Scientist: The target is a regulator from Pseudomonadota, possibly just one domain of it: MGKTKSVVAIVDDDAPLLESLENMFESAGYVVRCFSSAAELLSDGRLMDVDVVVTDVGMPAMDGFELCDRVRKMRPRLPVFLITARHEIVDRRRPQAPGGFFRKPFDARELIAAVREALHRASKEDDRED

The starting minibinder is: SYSRYSSAIADEIVKIYREVMEESGGSSSSEDSDKAEKKIEKAAEKIAKKNPEITYDEAYRLFTALFIFLSYPPDLDEDKQKEIIKRLLAAV

Folding the sequences together gives this model.
């Protein structure tokens, strides 16, 4: 009752991977919104309609770290997961992403479990709002 | 559209995927990241060596996407695997 499917935003300029992630999360029971760039997610209020962001780090123009910073300013409690390439270096000057980091190639089940846990925590936070 | 690549390359990708990703008898569904990465590298090297129309980087991206697609849910038959490969190849 009143439990709507959570909305997963996937941000990745790599079209085959975007399709694979879409299939993975849809199969796990989520509504998925796909974005080929960080700017696309941030446009037209779309960020306000999602429950979690899963973003690639190595994107042109605005990378996943910058996207994470922008999301934190707009929706500080929204979980953000970063997916990194094998050789990408985590910037030590930045806070850790609240959702976590996954190195490609990753086990799909581990990412799904982490997202499920993060959404559960976010739901508990919302339930306690006064 | 997938018109950049011949249908023959899709058939070869199916063959190489099955040869490389399934050689350890079902470990393709839950292997750790390092083991999966080496299989992807091997498959990408094989396809790029034989097919000048696809680069190693494009093949690596393709096989990475395939690994994730097929790991959840894991039980797709050969015909469905071929269909997925053609779909992902068109996206490259």
């Amino acid at each position: 009752m009143g439990k709507t499917k959570s909305v997963v935003a996937i941000v990745d300029d790599d079209a085959p991977l975007l399709e694979s992630l879409e299939n993975m999360f849809e199969s796990a029971g989520y509504v998925v919104r796909c974005f080929s760039s960080a700017a696309e997610l941030l446009s037209d209020g779309r960020l306000m309609d999602v429950d979690v962001v899963v973003t690639d780090v190595g994107m042109p123009a605005m990378d996943g770290f910058e996207l994470c910073d922008r999301v934190r300013k707009m929706r500080p409690r929204l979980p953000v997961f970063l997916i990194t390439a094998r050789h990408e270096i985590v910037d030590r000057r930045r806070p850790q992403a609240p959702g976590g980091f996954f190195r490609k190639p990753f086990d799909a089940r581990e990412l799904i479990a982490a997202v499920r846990e993060a959404l559960h925590r976010a739901s508990k936070e919302d339930d306690r709002e006064d | 559209s997938y018109s950049r690549y011949s249908s023959a390359i899709a058939d070869e990708i199916v063959k190489i995927y099955r040869e490389v990703m399934e050689e350890s008898g079902g470990s393709s569904s839950s292997e750790d990241s390092d083991k999966a990465e080496k299989k992807i590298e091997k498959a990408a090297e094989k396809i790029a060596k034989k097919n000048p129309e696809i680069t190693y980087d494009e093949a690596y991206r393709l096989f990475t996407a395939l690994f994730i697609f097929l790991s959840y849910p894991p039980d797709l038959d050969e015909d469905k695997q071929k269909e997925i490969i053609k779909r992902l190849l068109a996206a490259v």

Colleague: All structures and effects of edits here are computed predictions, not measurements.

Scientist: What does p.Leu88Glu do? In the binder's fourth helix, Leu88 rests against target Pro16 and Glu19.

Colleague: The predicted effect is strongly negative, and the starting design remains the incumbent. No reliable bound arrangement emerges. Glutamate probably sacrifices nonpolar contact while bringing a negative charge near the target's Glu19.

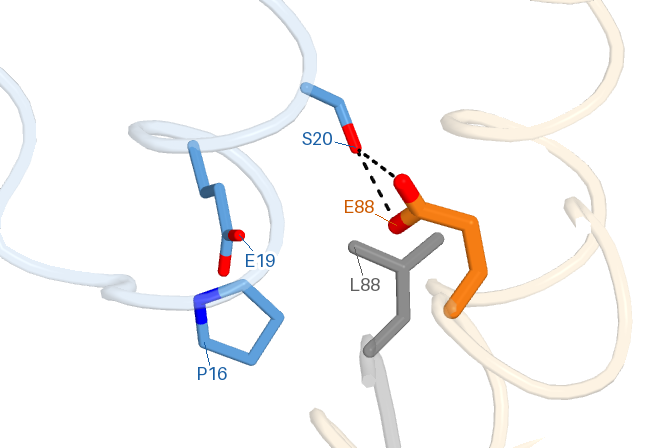
Binder edit p.Leu88Glu beside target Pro16, Glu19 and Ser20, with the old side chain gray, the new one orange and target residues blue. Only one of the repeated predictions is pictured each time, with dashes for its possible hydrogen bonds; the description keeps to bonds found in a majority of the models.

Scientist: And p.Pro74Arg? That binder loop proline has no consistent contact with the target.

Colleague: This is a better predicted binder and becomes the incumbent. Arg74 hydrogen-bonds to target Asn23 and Ser27 and lies against Met24. Binder Ser71 and Pro73 also gain contact with target Asp107 and Arg109, respectively. The long polar side chain seems to reach surface that proline cannot.

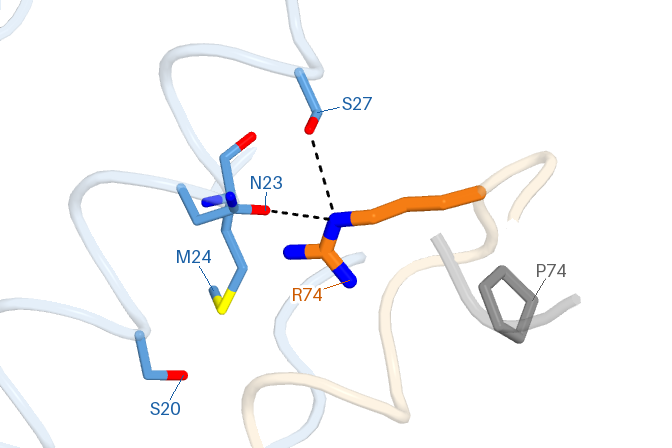
The p.Pro74Arg edit near target Asn23, Met24 and Ser27, with the old binder superimposed on the new pose.

Scientist: What about p.Ser33Ala/p.Arg61Gln? Ser33, in the second helix, hydrogen-bonds to the backbone of target Pro105, while Arg61, in the third, forms a salt bridge with target Asp14.

Colleague: The pair is expected to reduce affinity sharply, so the incumbent stays. The binder has no dependable placement. Losing the hydroxyl, the positive charge or both could be responsible.

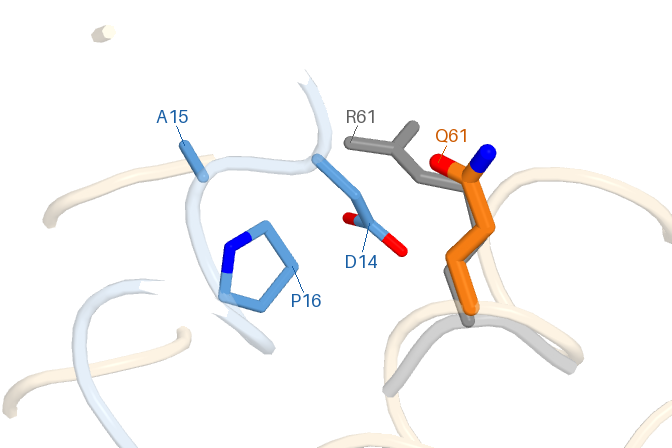
The p.Arg61Gln edit near target Asp14, Ala15 and Pro16, with the variant overlaid on the earlier pose.

Scientist: How does p.Ala65Pro/p.Phe67Pro fare? Both lie in the third helix. Ala65 touches target Pro16 and makes a backbone hydrogen bond to Ser20, and Phe67 meets target Pro105.

Colleague: It is a far poorer predicted binder, with no trustworthy pose, and is dropped. Proline lacks the backbone NH that a helix relies on, so these edits probably distort the helix.

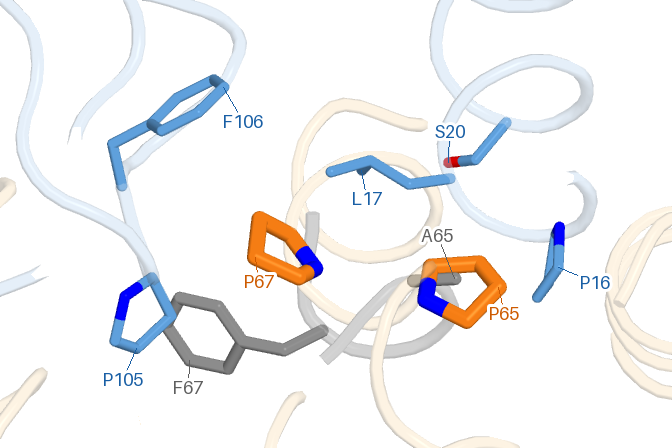
The p.Ala65Pro/p.Phe67Pro variant overlaid on the earlier pose, near target Pro16, Ser20 and Pro105.

Scientist: Take p.Leu88His/p.Ala91Lys, in the fourth helix. Leu88 now touches target Pro16, Glu19 and Ser20, and Ala91 touches target Ala15 and Pro16.

Colleague: The predicted effect is positive, and both edits join the incumbent. His88 stays against Pro16 and Glu19 and hydrogen-bonds to Ser20. Lys91 keeps alanine's contacts and adds a salt bridge to Glu19, although binder Val92 loses Pro16. Both plausibly suit this partly polar, acidic patch, but their contributions cannot be separated.

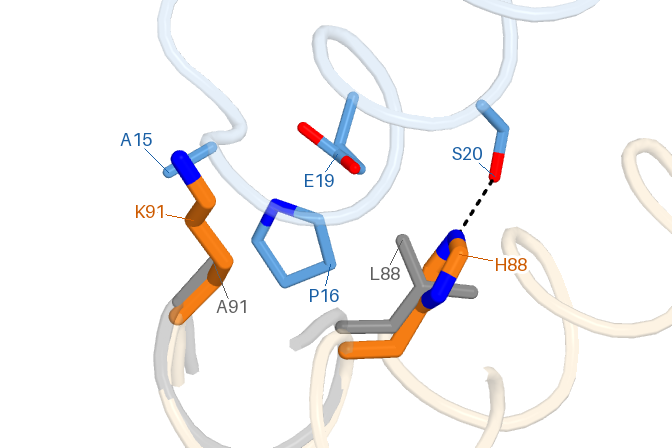
The p.Leu88His/p.Ala91Lys edits beside target Ala15, Pro16, Glu19 and Ser20.

Scientist: What happens with p.Ala65Tyr? Ala65 currently nestles against target Pro16 and Leu17, with its backbone bonded to Ser20.

Colleague: Predicted affinity falls steeply, and the incumbent holds. Tyr65 touches Leu17 and hydrogen-bonds to target Asp14 and Lys104, but the Pro16 and Ser20 contacts disappear, as does binder Ser33's bond to target Pro105. The ring is probably too bulky here and shifts the interface despite its new bonds.

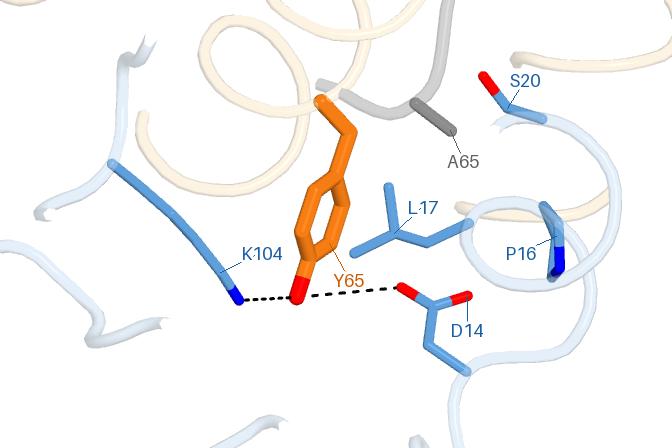
The p.Ala65Tyr edit among target Asp14, Pro16, Leu17, Ser20 and Lys104.

Scientist: And p.Phe67Ile/p.Phe69Leu? In the third helix, Phe67 lies on target Pro105, and Phe69 on target Ser20 and Asn23.

Colleague: This design is a much poorer predicted binder and is set aside. No convincing complex is modelled. Losing either flat ring might spoil the fit, and the pair doesn't reveal which matters.

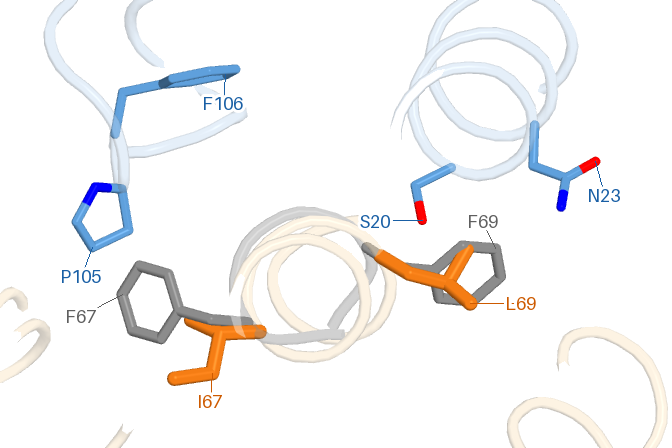
The p.Phe67Ile/p.Phe69Leu edits near target Ser20, Asn23, Pro105 and Phe106.

Scientist: What about p.Phe69Leu/p.Pro73Leu? Phe69 has those same partners, and Pro73, in the following loop, touches target Arg109.

Colleague: These edits are expected to enhance affinity, giving a new incumbent. Leu69 meets target Met24, while Leu73 has no lasting target contact. Binder Leu62 gains target Pro16, and Thr64 gains Pro105, which binder Glu37 and Ile40 release. Leucine may suit the nonpolar methionine, or removing proline may let the loop resettle. The result also casts suspicion on Ile67 in the previous design.

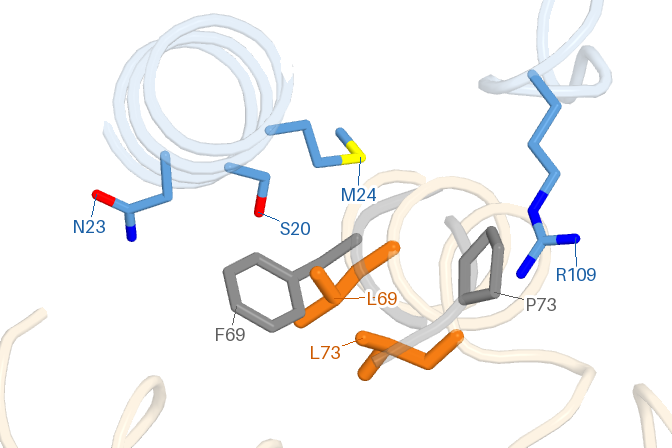
The p.Phe69Leu/p.Pro73Leu edits near target Ser20, Asn23, Met24 and Arg109.

Scientist: How about p.Thr64Ile/p.Phe67Ile? Thr64, also in the third helix, contacts target Lys104 and Pro105, and Phe67 still covers Pro105.

Colleague: The predicted effect is negative, so neither edit is kept. Both isoleucines retain those partners, but binder Ser33 loses its hydrogen bond. The contacts explain little. Aromatic rings often stack well on proline, so losing Phe67 may be the cost, though Ile64 could contribute.

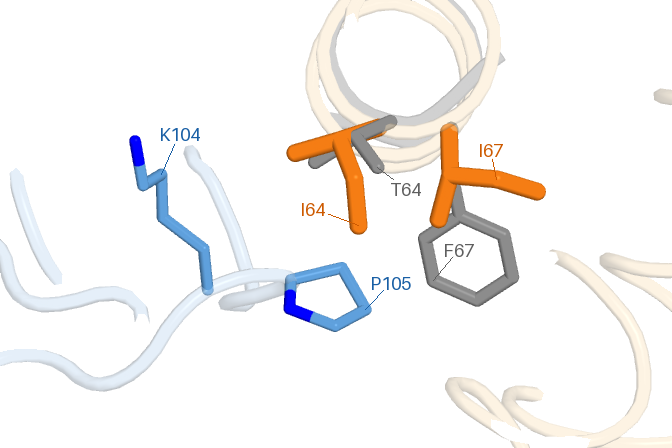
The p.Thr64Ile/p.Phe67Ile edits against target Lys104 and Pro105.

Scientist: What does p.Arg61Gln/p.Phe67Tyr do? Arg61 pairs with target Asp14, and Phe67 sits on target Pro105.

Colleague: A large loss of affinity is expected, and the incumbent stands. Gln61 only grazes target Asp14 and Pro16. Tyr67 stays on Pro105, but binder Thr64 and Ile68 lose it while Ile40 regains it. The missing salt bridge is a likely cause, since both designs with Gln61 fare badly, but tyrosine's hydroxyl isn't ruled out.

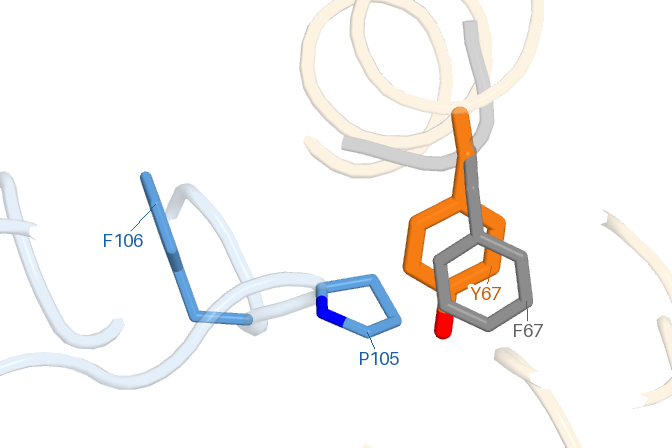
The p.Phe67Tyr edit beside target Pro105 and Phe106.

Scientist: Consider p.Ser71Thr/p.Tyr72Phe, at the end of the third helix. Ser71 touches target Asp107 and hydrogen-bonds to Ala108's backbone. Tyr72 contacts target Met24, Ser27 and Ile112, hydrogen-bonding to Ser27 and, through its backbone, to Arg109.

Colleague: The predicted effect is neutral, and the incumbent is retained. Thr71 reproduces serine's contacts, and Phe72 loses only the hydrogen bond to Ser27. Both edits seem to preserve what matters.

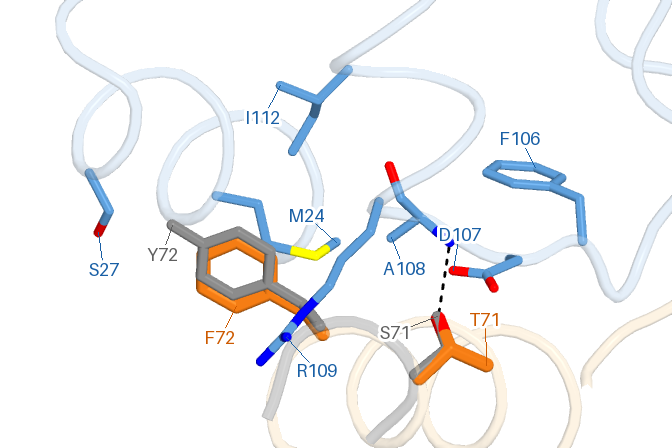
The p.Ser71Thr/p.Tyr72Phe edits among target Met24, Ser27, Asp107, Ala108, Arg109 and Ile112.

Scientist: And p.Ser71Thr alone, where serine meets target Asp107 and Ala108?

Colleague: Predicted affinity is essentially unchanged, so Ser71 stays. Threonine makes the same contacts, presumably because it also has a hydroxyl, and its methyl group brings no evident benefit.

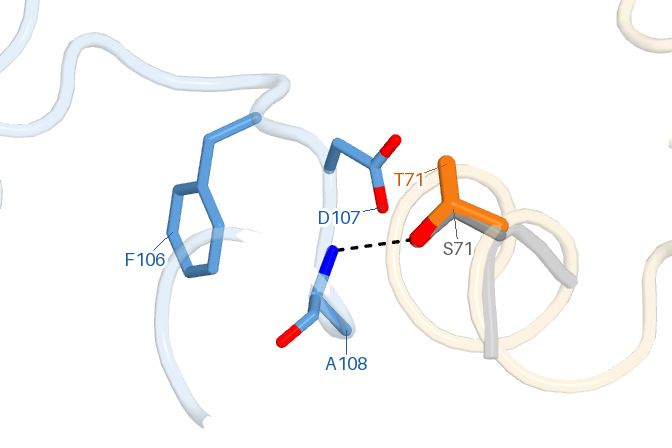
The p.Ser71Thr edit beside target Phe106, Asp107 and Ala108.

Scientist: What about p.Tyr60Asp/p.Arg74Met? Tyr60, in the third helix, has no regular target partner. In the incumbent, Arg74 now forms a salt bridge with target Asp107 and lies against the like-charged Arg109.

Colleague: That is a poorer predicted binder, and it isn't carried forward. Asp60 gains a salt bridge to target Arg86. Met74 still touches Arg109 but cannot pair with Asp107, and binder Asp75 loses its salt bridge to Arg109. The loop's charge network may be worth more than the new pairing, though neither edit is isolated.

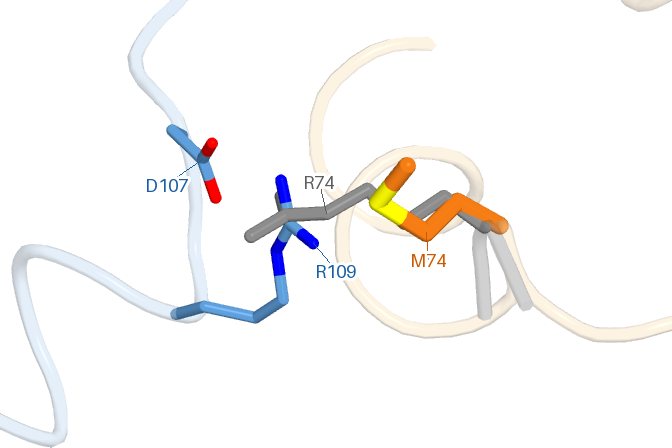
The p.Arg74Met edit near target Asp107 and Arg109.

Scientist: How does p.Tyr72Phe fare alone? Tyrosine's ring lies against target Met24, Ser27 and Ile112, with a hydrogen bond to Ser27.

Colleague: It is a comparable predicted binder, and the incumbent keeps Tyr72. Phenylalanine preserves the packing and the backbone bond to target Arg109, so the hydroxyl appears dispensable.

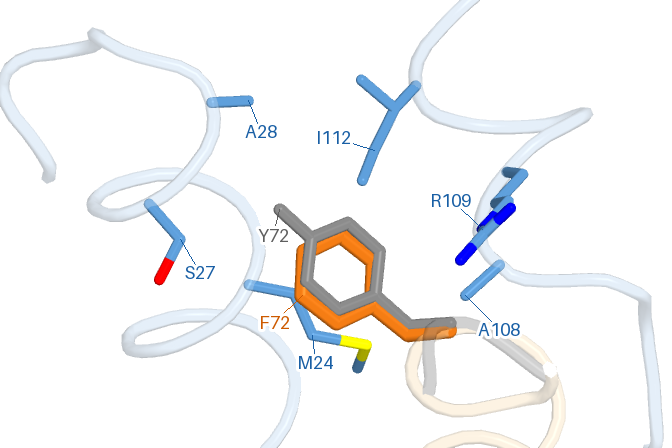
The p.Tyr72Phe edit among target Met24, Ser27, Arg109 and Ile112.

Scientist: And p.Ala36Val/p.Val92Ala? Ala36, in the second helix, just brushes target Pro105. Val92, the binder's last residue, now rests on target Pro16 again.

Colleague: They are expected to reduce affinity and are discarded. Val36 gains firmer contact with Pro105, but Ala92 loses Pro16. Binder Ser33's hydrogen bond and Lys91's salt bridge also vanish. Crowding near Pro105, a looser chain end or both could explain it.

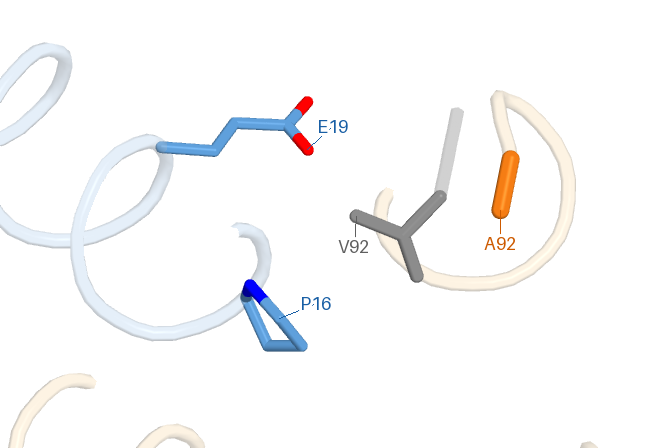
The p.Val92Ala edit near target Pro16 and Glu19.

Scientist: What happens with p.Ser33Ala/p.Tyr72Phe? Ser33 bonds to the backbone of target Pro105, and Tyr72 bonds to Ser27 while packing on Met24 and Ile112.

Colleague: Little change in affinity is expected, and the incumbent remains. Ala33 touches target Arg103 instead, and Phe72 behaves as before. Since p.Tyr72Phe alone is neutral, Ser33's bond also looks expendable. That points toward Gln61 as the trouble in p.Ser33Ala/p.Arg61Gln, albeit in an earlier background.

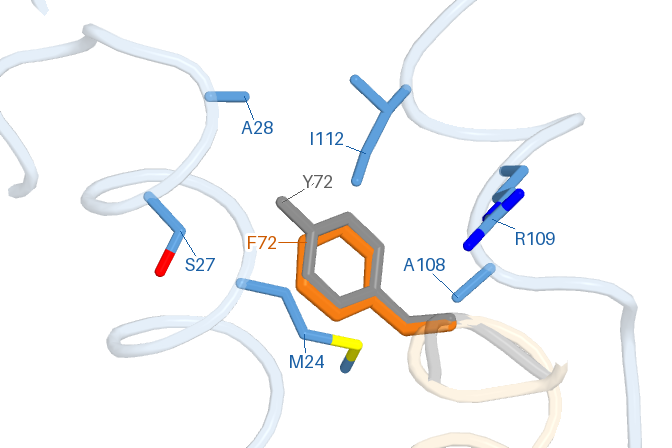
The p.Tyr72Phe edit of this pair, near target Met24, Ser27 and Ile112.

Scientist: What about p.Tyr72Met, at that same site on target Met24, Ser27 and Ile112?

Colleague: The predicted effect is heavily negative, so Tyr72 stays. Met72 touches target Met24, Ala108, Arg109 and Ile112 but leaves Ser27, and binder Lys91 loses its salt bridge. Since phenylalanine is tolerated, the site probably needs a broad, rigid ring that a flexible chain cannot replace.

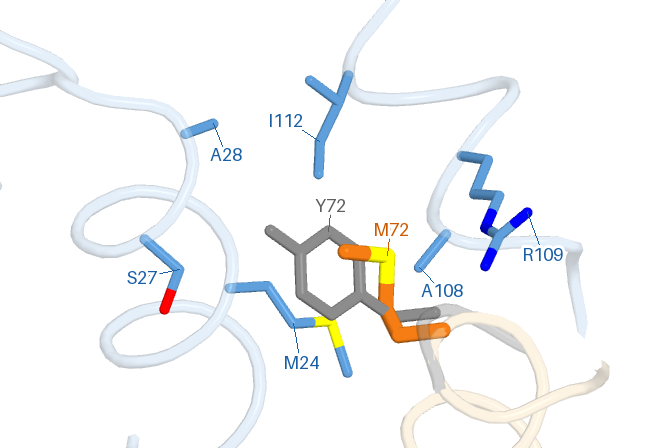
The p.Tyr72Met edit among target Met24, Ser27, Ala108, Arg109 and Ile112.

Scientist: Which design comes out best overall?

Colleague: The incumbent carrying p.Phe69Leu/p.Pro73Leu/p.Pro74Arg/p.Leu88His/p.Ala91Lys is a far better predicted binder than the start, with a confidently modelled interface. Its sequence is: SYSRYSSAIADEIVKIYREVMEESGGSSSSEDSDKAEKKIEKAAEKIAKKNPEITYDEAYRLFTALFILLSYLRDLDEDKQKEIIKRHLAKV

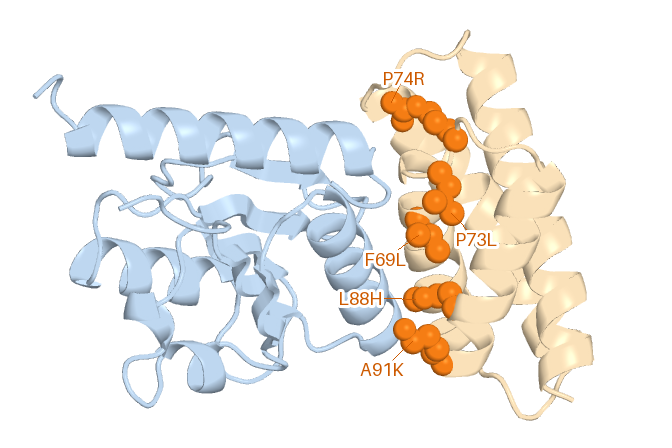
The whole final complex, with the target pale blue, the binder pale orange and side chains that differ from the start as orange spheres.

Scientist: So what does this target want from a binder?

Colleague: The predictions favor a closely fitted third helix, with small Ala65 against target Pro16 and Leu17, Ile68 on Leu17, Pro105 and Phe106, and an aromatic ring at 72 against Met24 and Ile112. Paired edits also support Phe67 on target Pro105, and Leu69 on Met24 together with Leu73. Serine and threonine serve equally at 71.

Around that core they favor complementary charges: binder Arg61 with target Asp14, Arg74 with Asp107, and Lys91 with Glu19, alongside His88 bonding to Ser20. Of these, only Arg74's benefit is isolated, and that is while it reaches Asn23 and Ser27. Binder Asp34, Glu37 and Glu41 pair with target Arg103 or Arg86 but go untested.

The predictions argue against glutamate at 88, a bulky ring at 65, methionine at 72 and prolines within the third helix, and probably against removing the charge at 61 or the ring at 67. The hydroxyls of Ser33 and Tyr72 appear optional, and new hydrogen bonds don't seem to make up for a poor fit.